Substitutions in an antibody against minor tail protein

The target is minor tail protein: MTIAVNATKEALAAAYAGQATHASLHTGNPGTTGANEVSGGGYARKPLTWTPGASDGATAAAQVEFDVPAGTYTHVGLWSALTGGVFVDLYDIPTDIVMSVAGKIRVTPTYTQS

The starting antibody Fv, numbered sequentially along its heavy (H:) and light (L:) chains, is: VH: QVQLQESGPGLVKPSETLSLTCTVSGFSSEHYGDHWVRQAPGKGLEWLGVILSSGNTHYNTPFTSRLTISVDTSKNQFSLKLSSVTAADTAVYYCARDELDGFEHWGQGTLVTVSS VL: EIVLTQSPDFQSVTPKEKVTITCRASQSVSRNLHWYQQKPDQSPKLLIKHASTLESGIPSRFSGSGSGTDFTLTINSLEAEDAATYYCQQDYDLPLTFGQGTKLEIK

Structure prediction before any mutation:
Amino acid sequence: MTIAVNATKEALAAAYAGQATHASLHTGNPGTTGANEVSGGGYARKPLTWTPGASDGATAAAQVEFDVPAGTYTHVGLWSALTGGVFVDLYDIPTDIVMSVAGKIRVTPTYTQS
Amino acid sequence: QVQLQESGPGLVKPSETLSLTCTVSGFSSEHYGDHWVRQAPGKGLEWLGVILSSGNTHYNTPFTSRLTISVDTSKNQFSLKLSSVTAADTAVYYCARDELDGFEHWGQGTLVTVSS
Amino acid sequence: EIVLTQSPDFQSVTPKEKVTITCRASQSVSRNLHWYQQKPDQSPKLLIKHASTLESGIPSRFSGSGSGTDFTLTINSLEAEDAATYYCQQDYDLPLTFGQGTKLEIK
Repeated sequence: MTIAVNATKEALAAAYAGQATHASLHTGNPGTTGANEVSGGGYARKPLTWTPGASDGATAAAQVEFDVPAGTYTHVGLWSALTGGVFVDLYDIPTDIVMSVAGKIRVTPTYTQS
Repeated sequence: QVQLQESGPGLVKPSETLSLTCTVSGFSSEHYGDHWVRQAPGKGLEWLGVILSSGNTHYNTPFTSRLTISVDTSKNQFSLKLSSVTAADTAVYYCARDELDGFEHWGQGTLVTVSS
Repeated sequence: EIVLTQSPDFQSVTPKEKVTITCRASQSVSRNLHWYQQKPDQSPKLLIKHASTLESGIPSRFSGSGSGTDFTLTINSLEAEDAATYYCQQDYDLPLTFGQGTKLEIK
């Protein structure tokens, strides 16, 4: 079921953005608990700044950049906190990112309430 | 319920290494941070650093060259080592754990005095 | 580094009065701002988490509000046992930081 009223879509997208204050990277499926979060290197979750789109239920976070060790990265996680916190959501990285050495990964989280 | 207790020497000589251990008991969530926070006499709280349940560490900028935080999961302990101490490092040292939001659990604190 | 500035530094208050303490962040911390109470010779105690959520076991006279850069801790009807130092703390970005503290005394 989809929402017919754009103002309602915008309000729900804003609520989602308010919960998802930090992004994480994962080396495997986080499930519903945020499993497989990156360990090592200079890695830390990154704070997100969300900006709503035009009255379409869309919102996008500014790009964030992670320092990561060598490894394969499969998912992005969303959290309510820098440390600990509530695991809010996940999405697949369309093509796994393979880092043969330590380096930087950039992501731009987006959300659209339909 | 999670409980934390600091242990270690209360007196450390200048230029030596301050070493403390925090023992953790009780059930905890899968994701947490184990922090050290200190408070000089009559002063405010100062965050020193964290070791996360993932093993990642992060240190406050003034301490990056002198501070090491480590964990011994077999003993449910995490530790602080602060090298090259001076009188300015005299403080009450707290261990604390965050789980959902903020530092939900604190140890009782232990006074460490740096004096010859 | 995100600097948290509390106001006032010190306040002498009468029991049953409403007390308001503010915390201003040097940049937005979203709602990742927490309040602690510390009584003399005791560990800090979490009061309010995530700007406005009351921690379990904390009396309902305590409340918090705000987001972004401006936050408020309110004690609606001060009790004698509320004499303490209050700290705000952000965990939005590293390094984690505390405000300088606000000491409340009872008149």

All structures and binding effects here are computed rather than measured, and they may be mistaken.

The first mutant is H:H58→N. This CDR-H2 histidine hydrogen-bonds to the backbone of Y43 and rests against A44 (residues without a prefix are the target's). Would a colleague be justified in expecting poorer binding? Yes, predicted binding falls. Asparagine only grazes those residues, probably because it is too short to fill the ring's place.

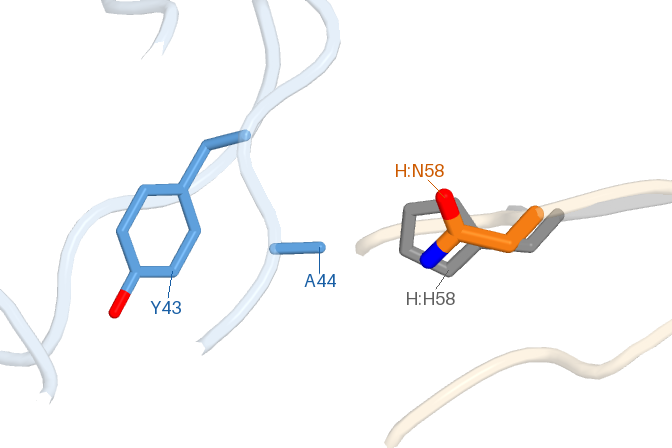
H:H58→N beside Y43 and A44, with the old side chain in gray, the new one in orange and target residues in blue. Throughout, dashed lines are the polar contacts of just the one model drawn; the text counts only contacts that most of the models share.

In H:H31→F/H:E99→D, the original histidine bonds to the T33 backbone and lies against W79 and G84, while the glutamate makes a backbone-to-backbone hydrogen bond with G85. Is this bad news for binding? Yes, modelled binding suffers. Phenylalanine contacts T33, G34 and W79, but its ring cannot supply the bond, and aspartate only brushes G84 and G85. Either lost bond could contribute.

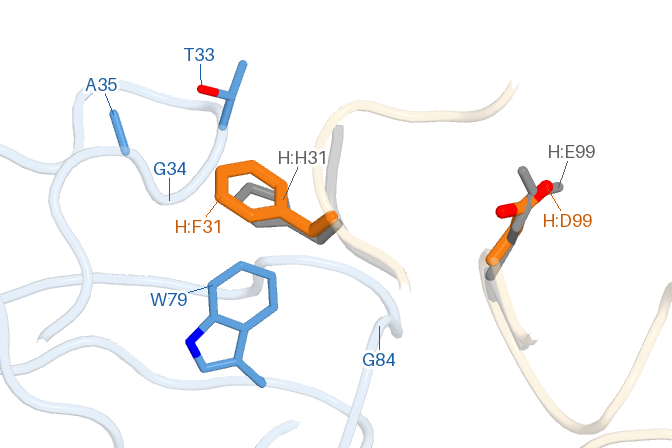
H:H31→F/H:E99→D with T33, G34, W79 and G84.

Consider H:N56→Y/H:D98→Y. H:N56 bonds to the backbones of V38 and G40 and touches S39, and H:D98 both bonds to and presses against T83. Would dropping this mutant mean missing a better binder? No, predicted binding declines sharply. The antibody cannot be placed reliably on the target, so crowding by the large rings is only a guess.

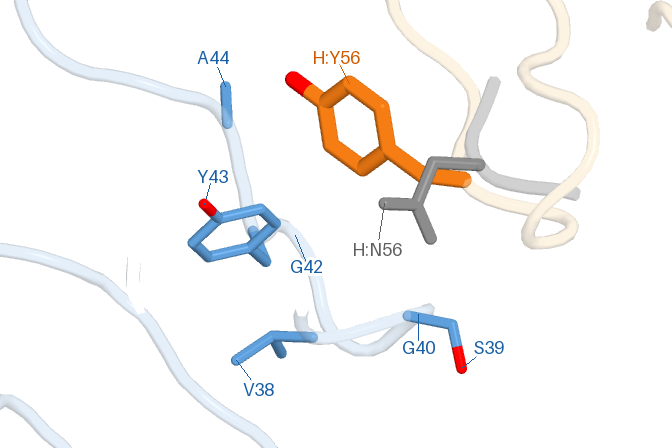
H:N56→Y with V38, S39, G40 and Y43.

H:D98→N/H:L100→I changes that same T83 partner, along with a CDR-H3 leucine that skims A81, G85 and V86. Does it bind more poorly than the starting design? No, it is predicted to bind more strongly and becomes the current lead, on which further substitutions are made. Asparagine keeps the T83 contacts, while isoleucine settles against V86 and bonds through its backbone to that of G85. Its branched side chain may steady the loop, or removing the charge beside T83 may help.

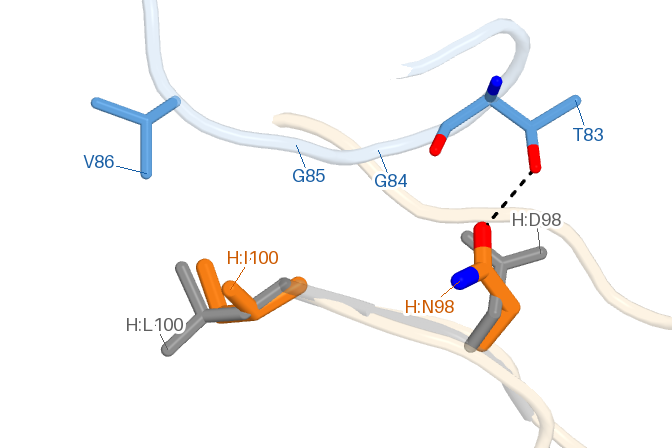
H:D98→N/H:L100→I with T83, G84, G85 and V86.

H:H58→N/H:I100→E replaces the histidine at Y43 and A44 and the new isoleucine at G85 and V86. Does that spell trouble? Yes, computed binding suffers. Glutamate preserves the isoleucine's contacts, but H:N58 has no lasting hold on the target. Since H:H58→N was also unfavorable alone, it is the likelier cause.

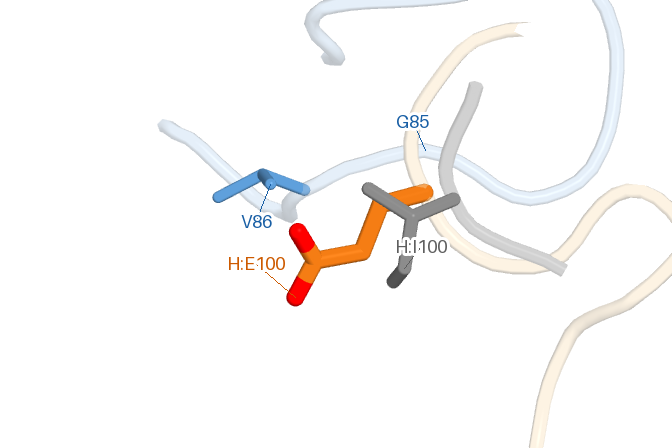
H:I100→E with G85 and V86.

H:H35→L/H:S54→Q alters residues that only graze T83 and S39, respectively. Would we miss a better binder by leaving it out? No, predicted binding drops steeply. Glutamine gains a hydrogen bond to E37 and lies against S39, while leucine makes no stable contact. These contacts do not explain so large a loss.

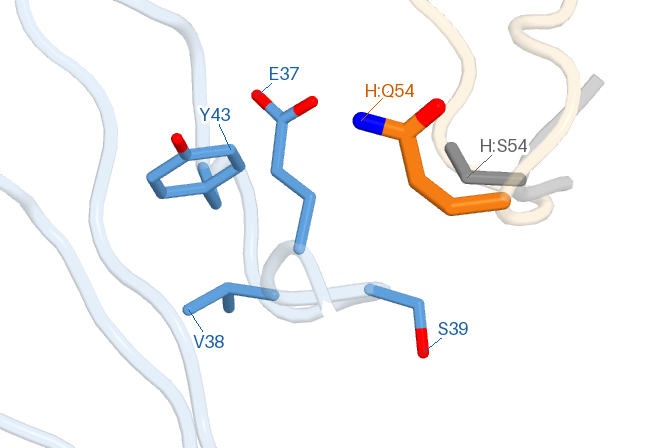
H:S54→Q with E37, V38, S39 and Y43.

Next is H:Y32→E/L:Y92→N. H:Y32 scarcely reaches G84, whereas L:Y92 lies against H22 and P47, bonds to H22 through its own backbone, and bonds to the backbone of L48. Is this mutant weaker than the current lead? Yes, according to the prediction. Glutamate loses touch with the target, and asparagine keeps only the H22 bond. L:N32 also lets go of S80 and L:D93 of P47, although H:H31 gains a backbone bond with G84. A looser light-chain grip is a plausible cause.

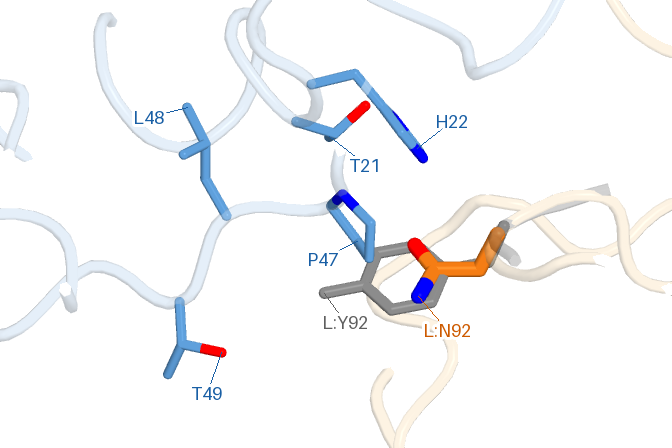
L:Y92→N with H22, P47 and L48.

H:N98→P replaces the asparagine that bonds to and leans on T83. Is that bad news? Yes, predicted binding suffers greatly, and no dependable bound structure emerges. Proline has neither a polar side chain nor a backbone NH, and it restricts the backbone, so it may both forfeit the T83 bond and distort CDR-H3.

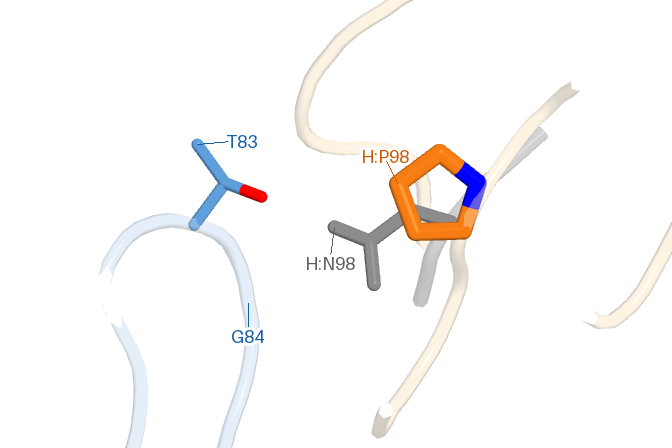
H:N98→P with T83 and G84.

H:H31→G changes the histidine that bonds to the T33 backbone and rests on W79. Would skipping it cost us a better binder? No, modelled binding declines. Glycine retains only a faint touch on G84. Because this substitution comes alone, it suggests that the histidine's contacts matter, though added loop flexibility could also play a part.

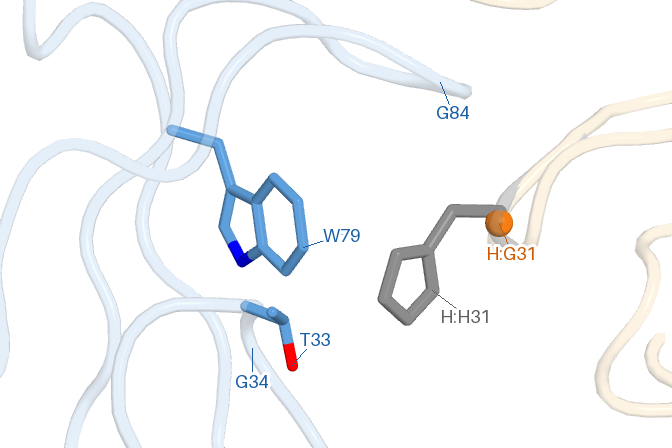
H:H31→G with T33, G34, W79 and G84.

In H:E99→D/L:S30→A, the glutamate has its backbone bond with G85 and the serine skims T21. Should we believe a colleague who expects weaker binding? No, predicted binding is comparable, and the current lead stays. Aspartate keeps the G85 bond, which needs no particular side-chain atom, and alanine gives up only a marginal contact. This points toward H:H31→F as the more likely problem in the earlier pairing with H:E99→D.

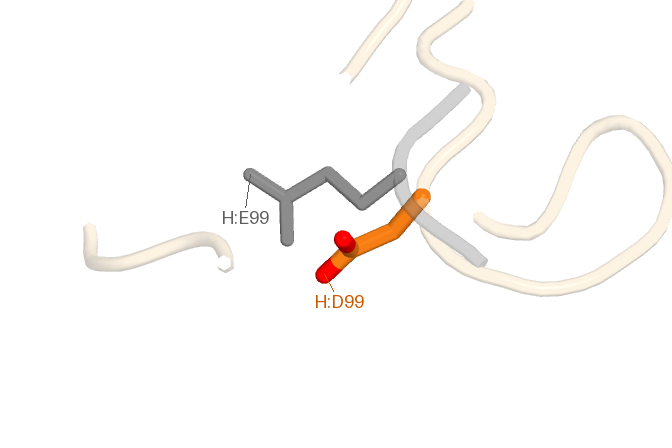
H:E99→D, with no target residue near enough to be drawn.

H:H31→L/L:L96→W replaces the histidine at T33 and W79 and a CDR-L3 leucine that just reaches L82. Does binding pay a price? Yes, a large one in the prediction. The bound arrangement is too uncertain to read contacts from. Leucine cannot make the histidine's side-chain bond, and tryptophan may be too bulky where the antibody chains meet, but their effects cannot be separated.

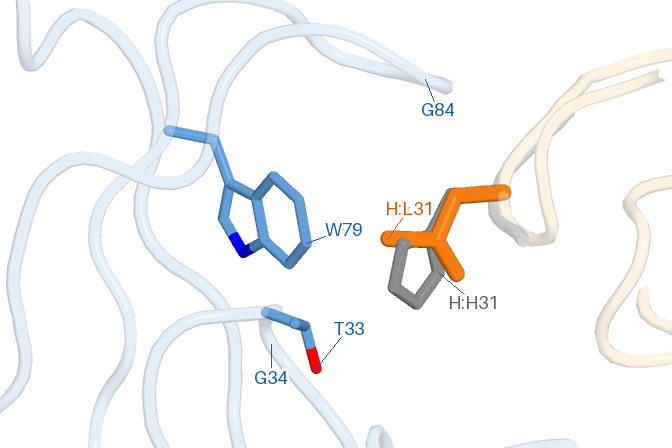
H:H31→L with T33, G34, W79 and G84.

In H:S54→T/L:N32→K, the serine brushes S39 and the asparagine bonds to the S80 backbone. Would dropping this pair mean missing a better binder? Yes, it is predicted to bind better and becomes the current lead. Lysine keeps the S80 bond and adds packing against A81, while threonine merely grazes E37. However, H:I100 loses its G85 bond, and L:Y92 loses its H22 packing and L48 bond. Lysine's longer reach may help, but the contacts do not clearly account for the gain.

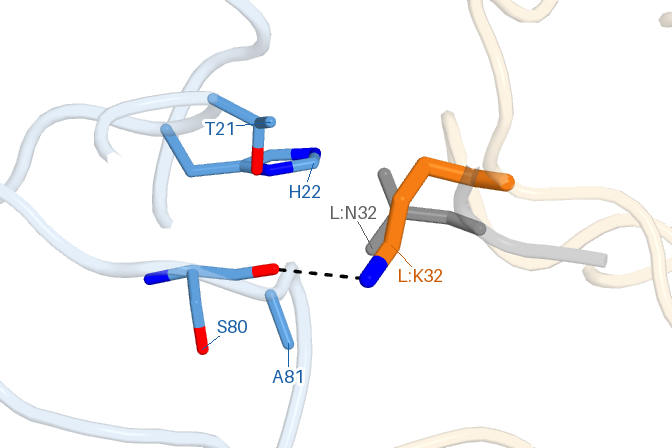
L:N32→K with T21, H22, S80 and A81.

H:H35→T/H:N56→H changes the histidine near T83 and the asparagine that engages V38, S39 and G40. Is it true that this mutant binds more poorly? No, computed binding is comparable, and the pair is not carried forward. Threonine makes no steady contact, while H:H56 bonds to the E37 and V38 backbones and lies against E37 and S39. Elsewhere H:E30 meets T33, H:V50 meets T83, H:N98 trades T83 packing for a bond to the G84 backbone, and L:K32 leaves A81. The gains and losses appear to balance.

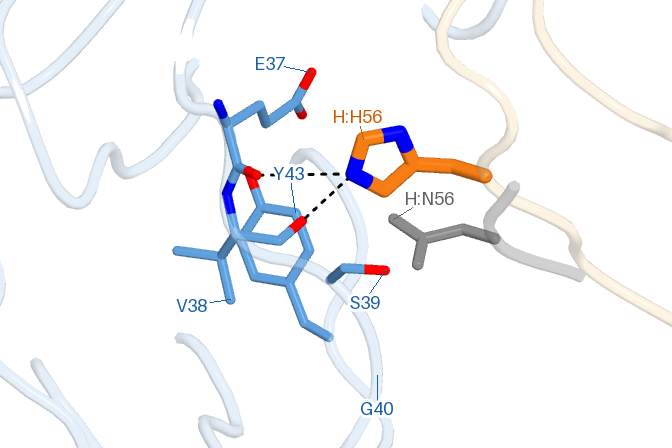
H:N56→H with E37, V38, S39 and G40.

H:L52→D replaces a CDR-H2 leucine that sits against T83. Is this bad news for binding? No, good news: predicted binding rises, and this mutant becomes the current lead. Aspartate still sits against T83, while H:N98 gains a bond to the T83 backbone and L:Y92 recovers its bond to L48. A smaller, polar side chain may let this target loop settle more favorably among its neighbors.

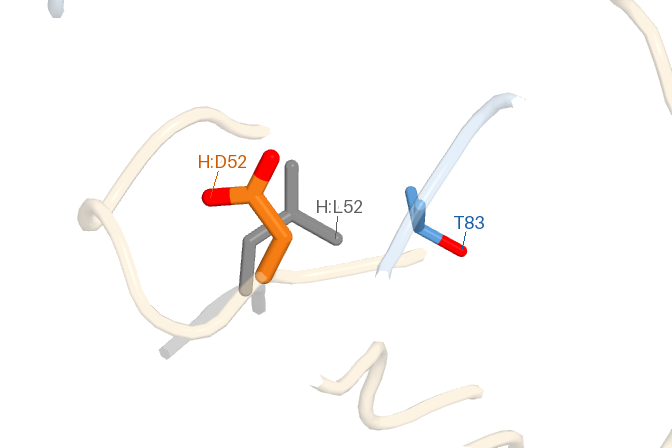
H:L52→D with T83.

L:D93→A changes the CDR-L3 aspartate resting on P47. Would we overlook a better binder by setting it aside? No, it is expected to bind about the same, so aspartate stays. Alanine leaves P47 and only skims L82, which suggests that this position's contact with P47 contributes little.

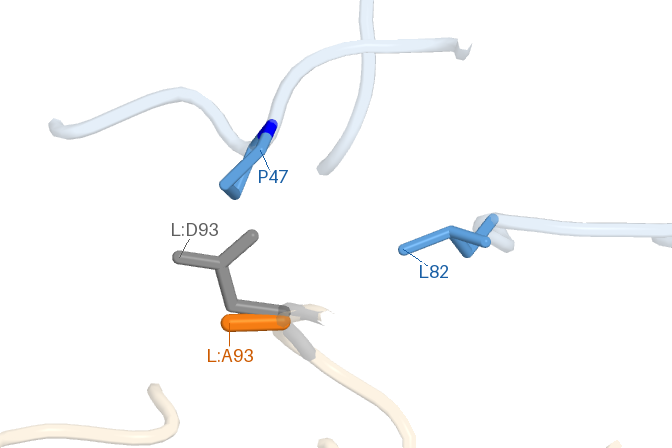
L:D93→A with P47 and L82.

H:N56→D/L:Y92→K replaces the asparagine at V38, S39 and G40 and the tyrosine at H22, P47 and L48. Does it fall short of the current lead? Yes, predicted binding is weaker. Lysine reproduces the tyrosine's contacts, while aspartate keeps S39 and G40 but loses the V38 bond. Its charged side chain cannot donate a hydrogen bond to a backbone carbonyl and may be repelled by E37, although losing the tyrosine ring could also matter.

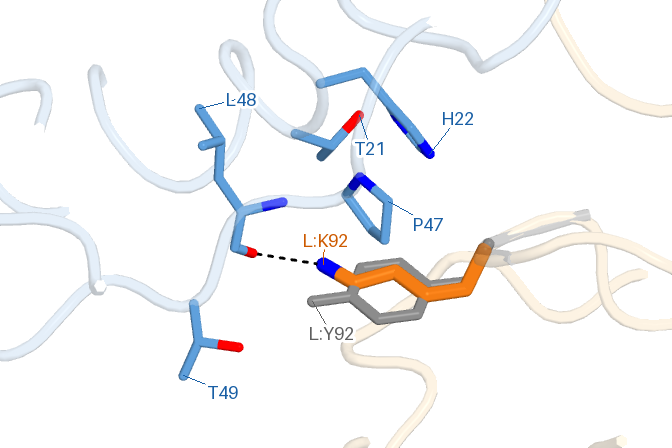
L:Y92→K with H22, P47 and L48.

H:Y32→K/L:S30→N alters residues that lightly touch G84 and T21, respectively. Does this hurt binding? No, the prediction is neutral, and the current lead is unchanged. Lysine only brushes T83 and G84, and asparagine T21 and L48, so both probably remain too peripheral to matter much.

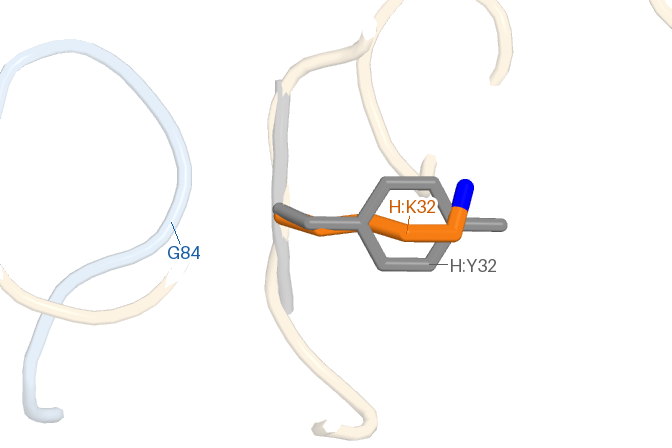
H:Y32→K with G84.

In H:E30→P/H:D101→G, the glutamate grazes T33 and the aspartate has no regular partner on the target. Would omitting this mutant mean missing a better binder? No, modelled binding is about the same, and neither substitution is kept. Neither new residue holds the target. H:I100 loses its V86 packing and L:Y92 its L48 bond, apparently at little cost.

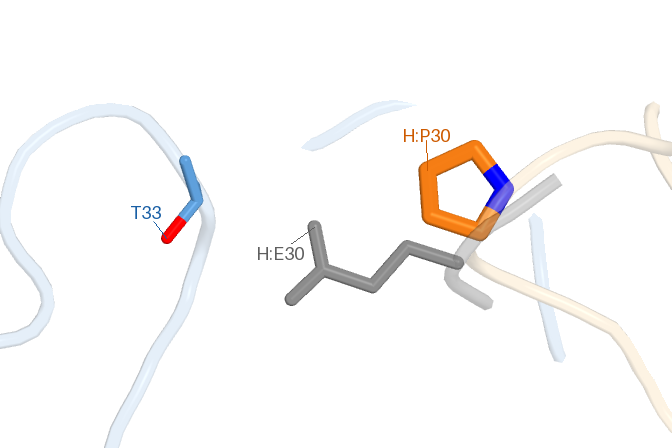
H:E30→P with T33.

The best design overall carries H:L52→D/H:S54→T/H:D98→N/H:L100→I/L:N32→K. It is predicted to bind far better than the starting antibody, and its interface is modelled with confidence.

Its sequence is: VH: QVQLQESGPGLVKPSETLSLTCTVSGFSSEHYGDHWVRQAPGKGLEWLGVIDSTGNTHYNTPFTSRLTISVDTSKNQFSLKLSSVTAADTAVYYCARNEIDGFEHWGQGTLVTVSS VL: EIVLTQSPDFQSVTPKEKVTITCRASQSVSRKLHWYQQKPDQSPKLLIKHASTLESGIPSRFSGSGSGTDFTLTINSLEAEDAATYYCQQDYDLPLTFGQGTKLEIK

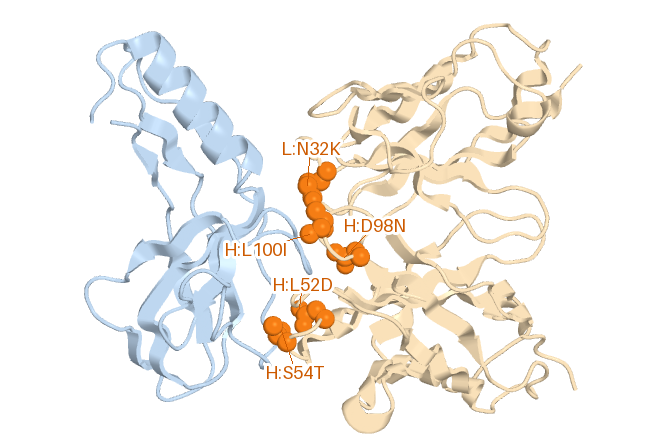
The whole final complex, with the target in pale blue, the binder in pale orange and side chains that differ from the start as orange spheres.

The predictions favor a binder that offers hydrogen bonds to the exposed backbone of this target's loops. Around T83 they favor compact polar side chains: aspartate at H:52, the only gain traced to a single substitution, and asparagine at H:98. Histidine is preferred at H:31, where it combines a bond to T33 with packing against W79, and at H:58, where it reaches A44. H:56 appears to need a hydrogen-bond donor of moderate size for the V38 backbone, such as asparagine or histidine.

The favored design also has isoleucine at H:100 against V86, lysine at L:32 bonding to S80, and threonine at H:54, though each arrived with another substitution. Tyrosine at L:92 spans H22, P47 and L48, and the untested L:L94 covers L82. H:99 holds G85 through its backbone and can accept either acidic residue, while L:30 and L:93 seem tolerant of change.

The predictions argue against glycine at H:31, asparagine at H:58 and proline at H:98. With less certainty, because the evidence comes from pairs, they also discourage purely hydrophobic residues at H:31, aspartate at H:56, replacing the tyrosine at L:92, large aromatic rings at H:56, H:98 or L:96, and the combination H:H35→L/H:S54→Q.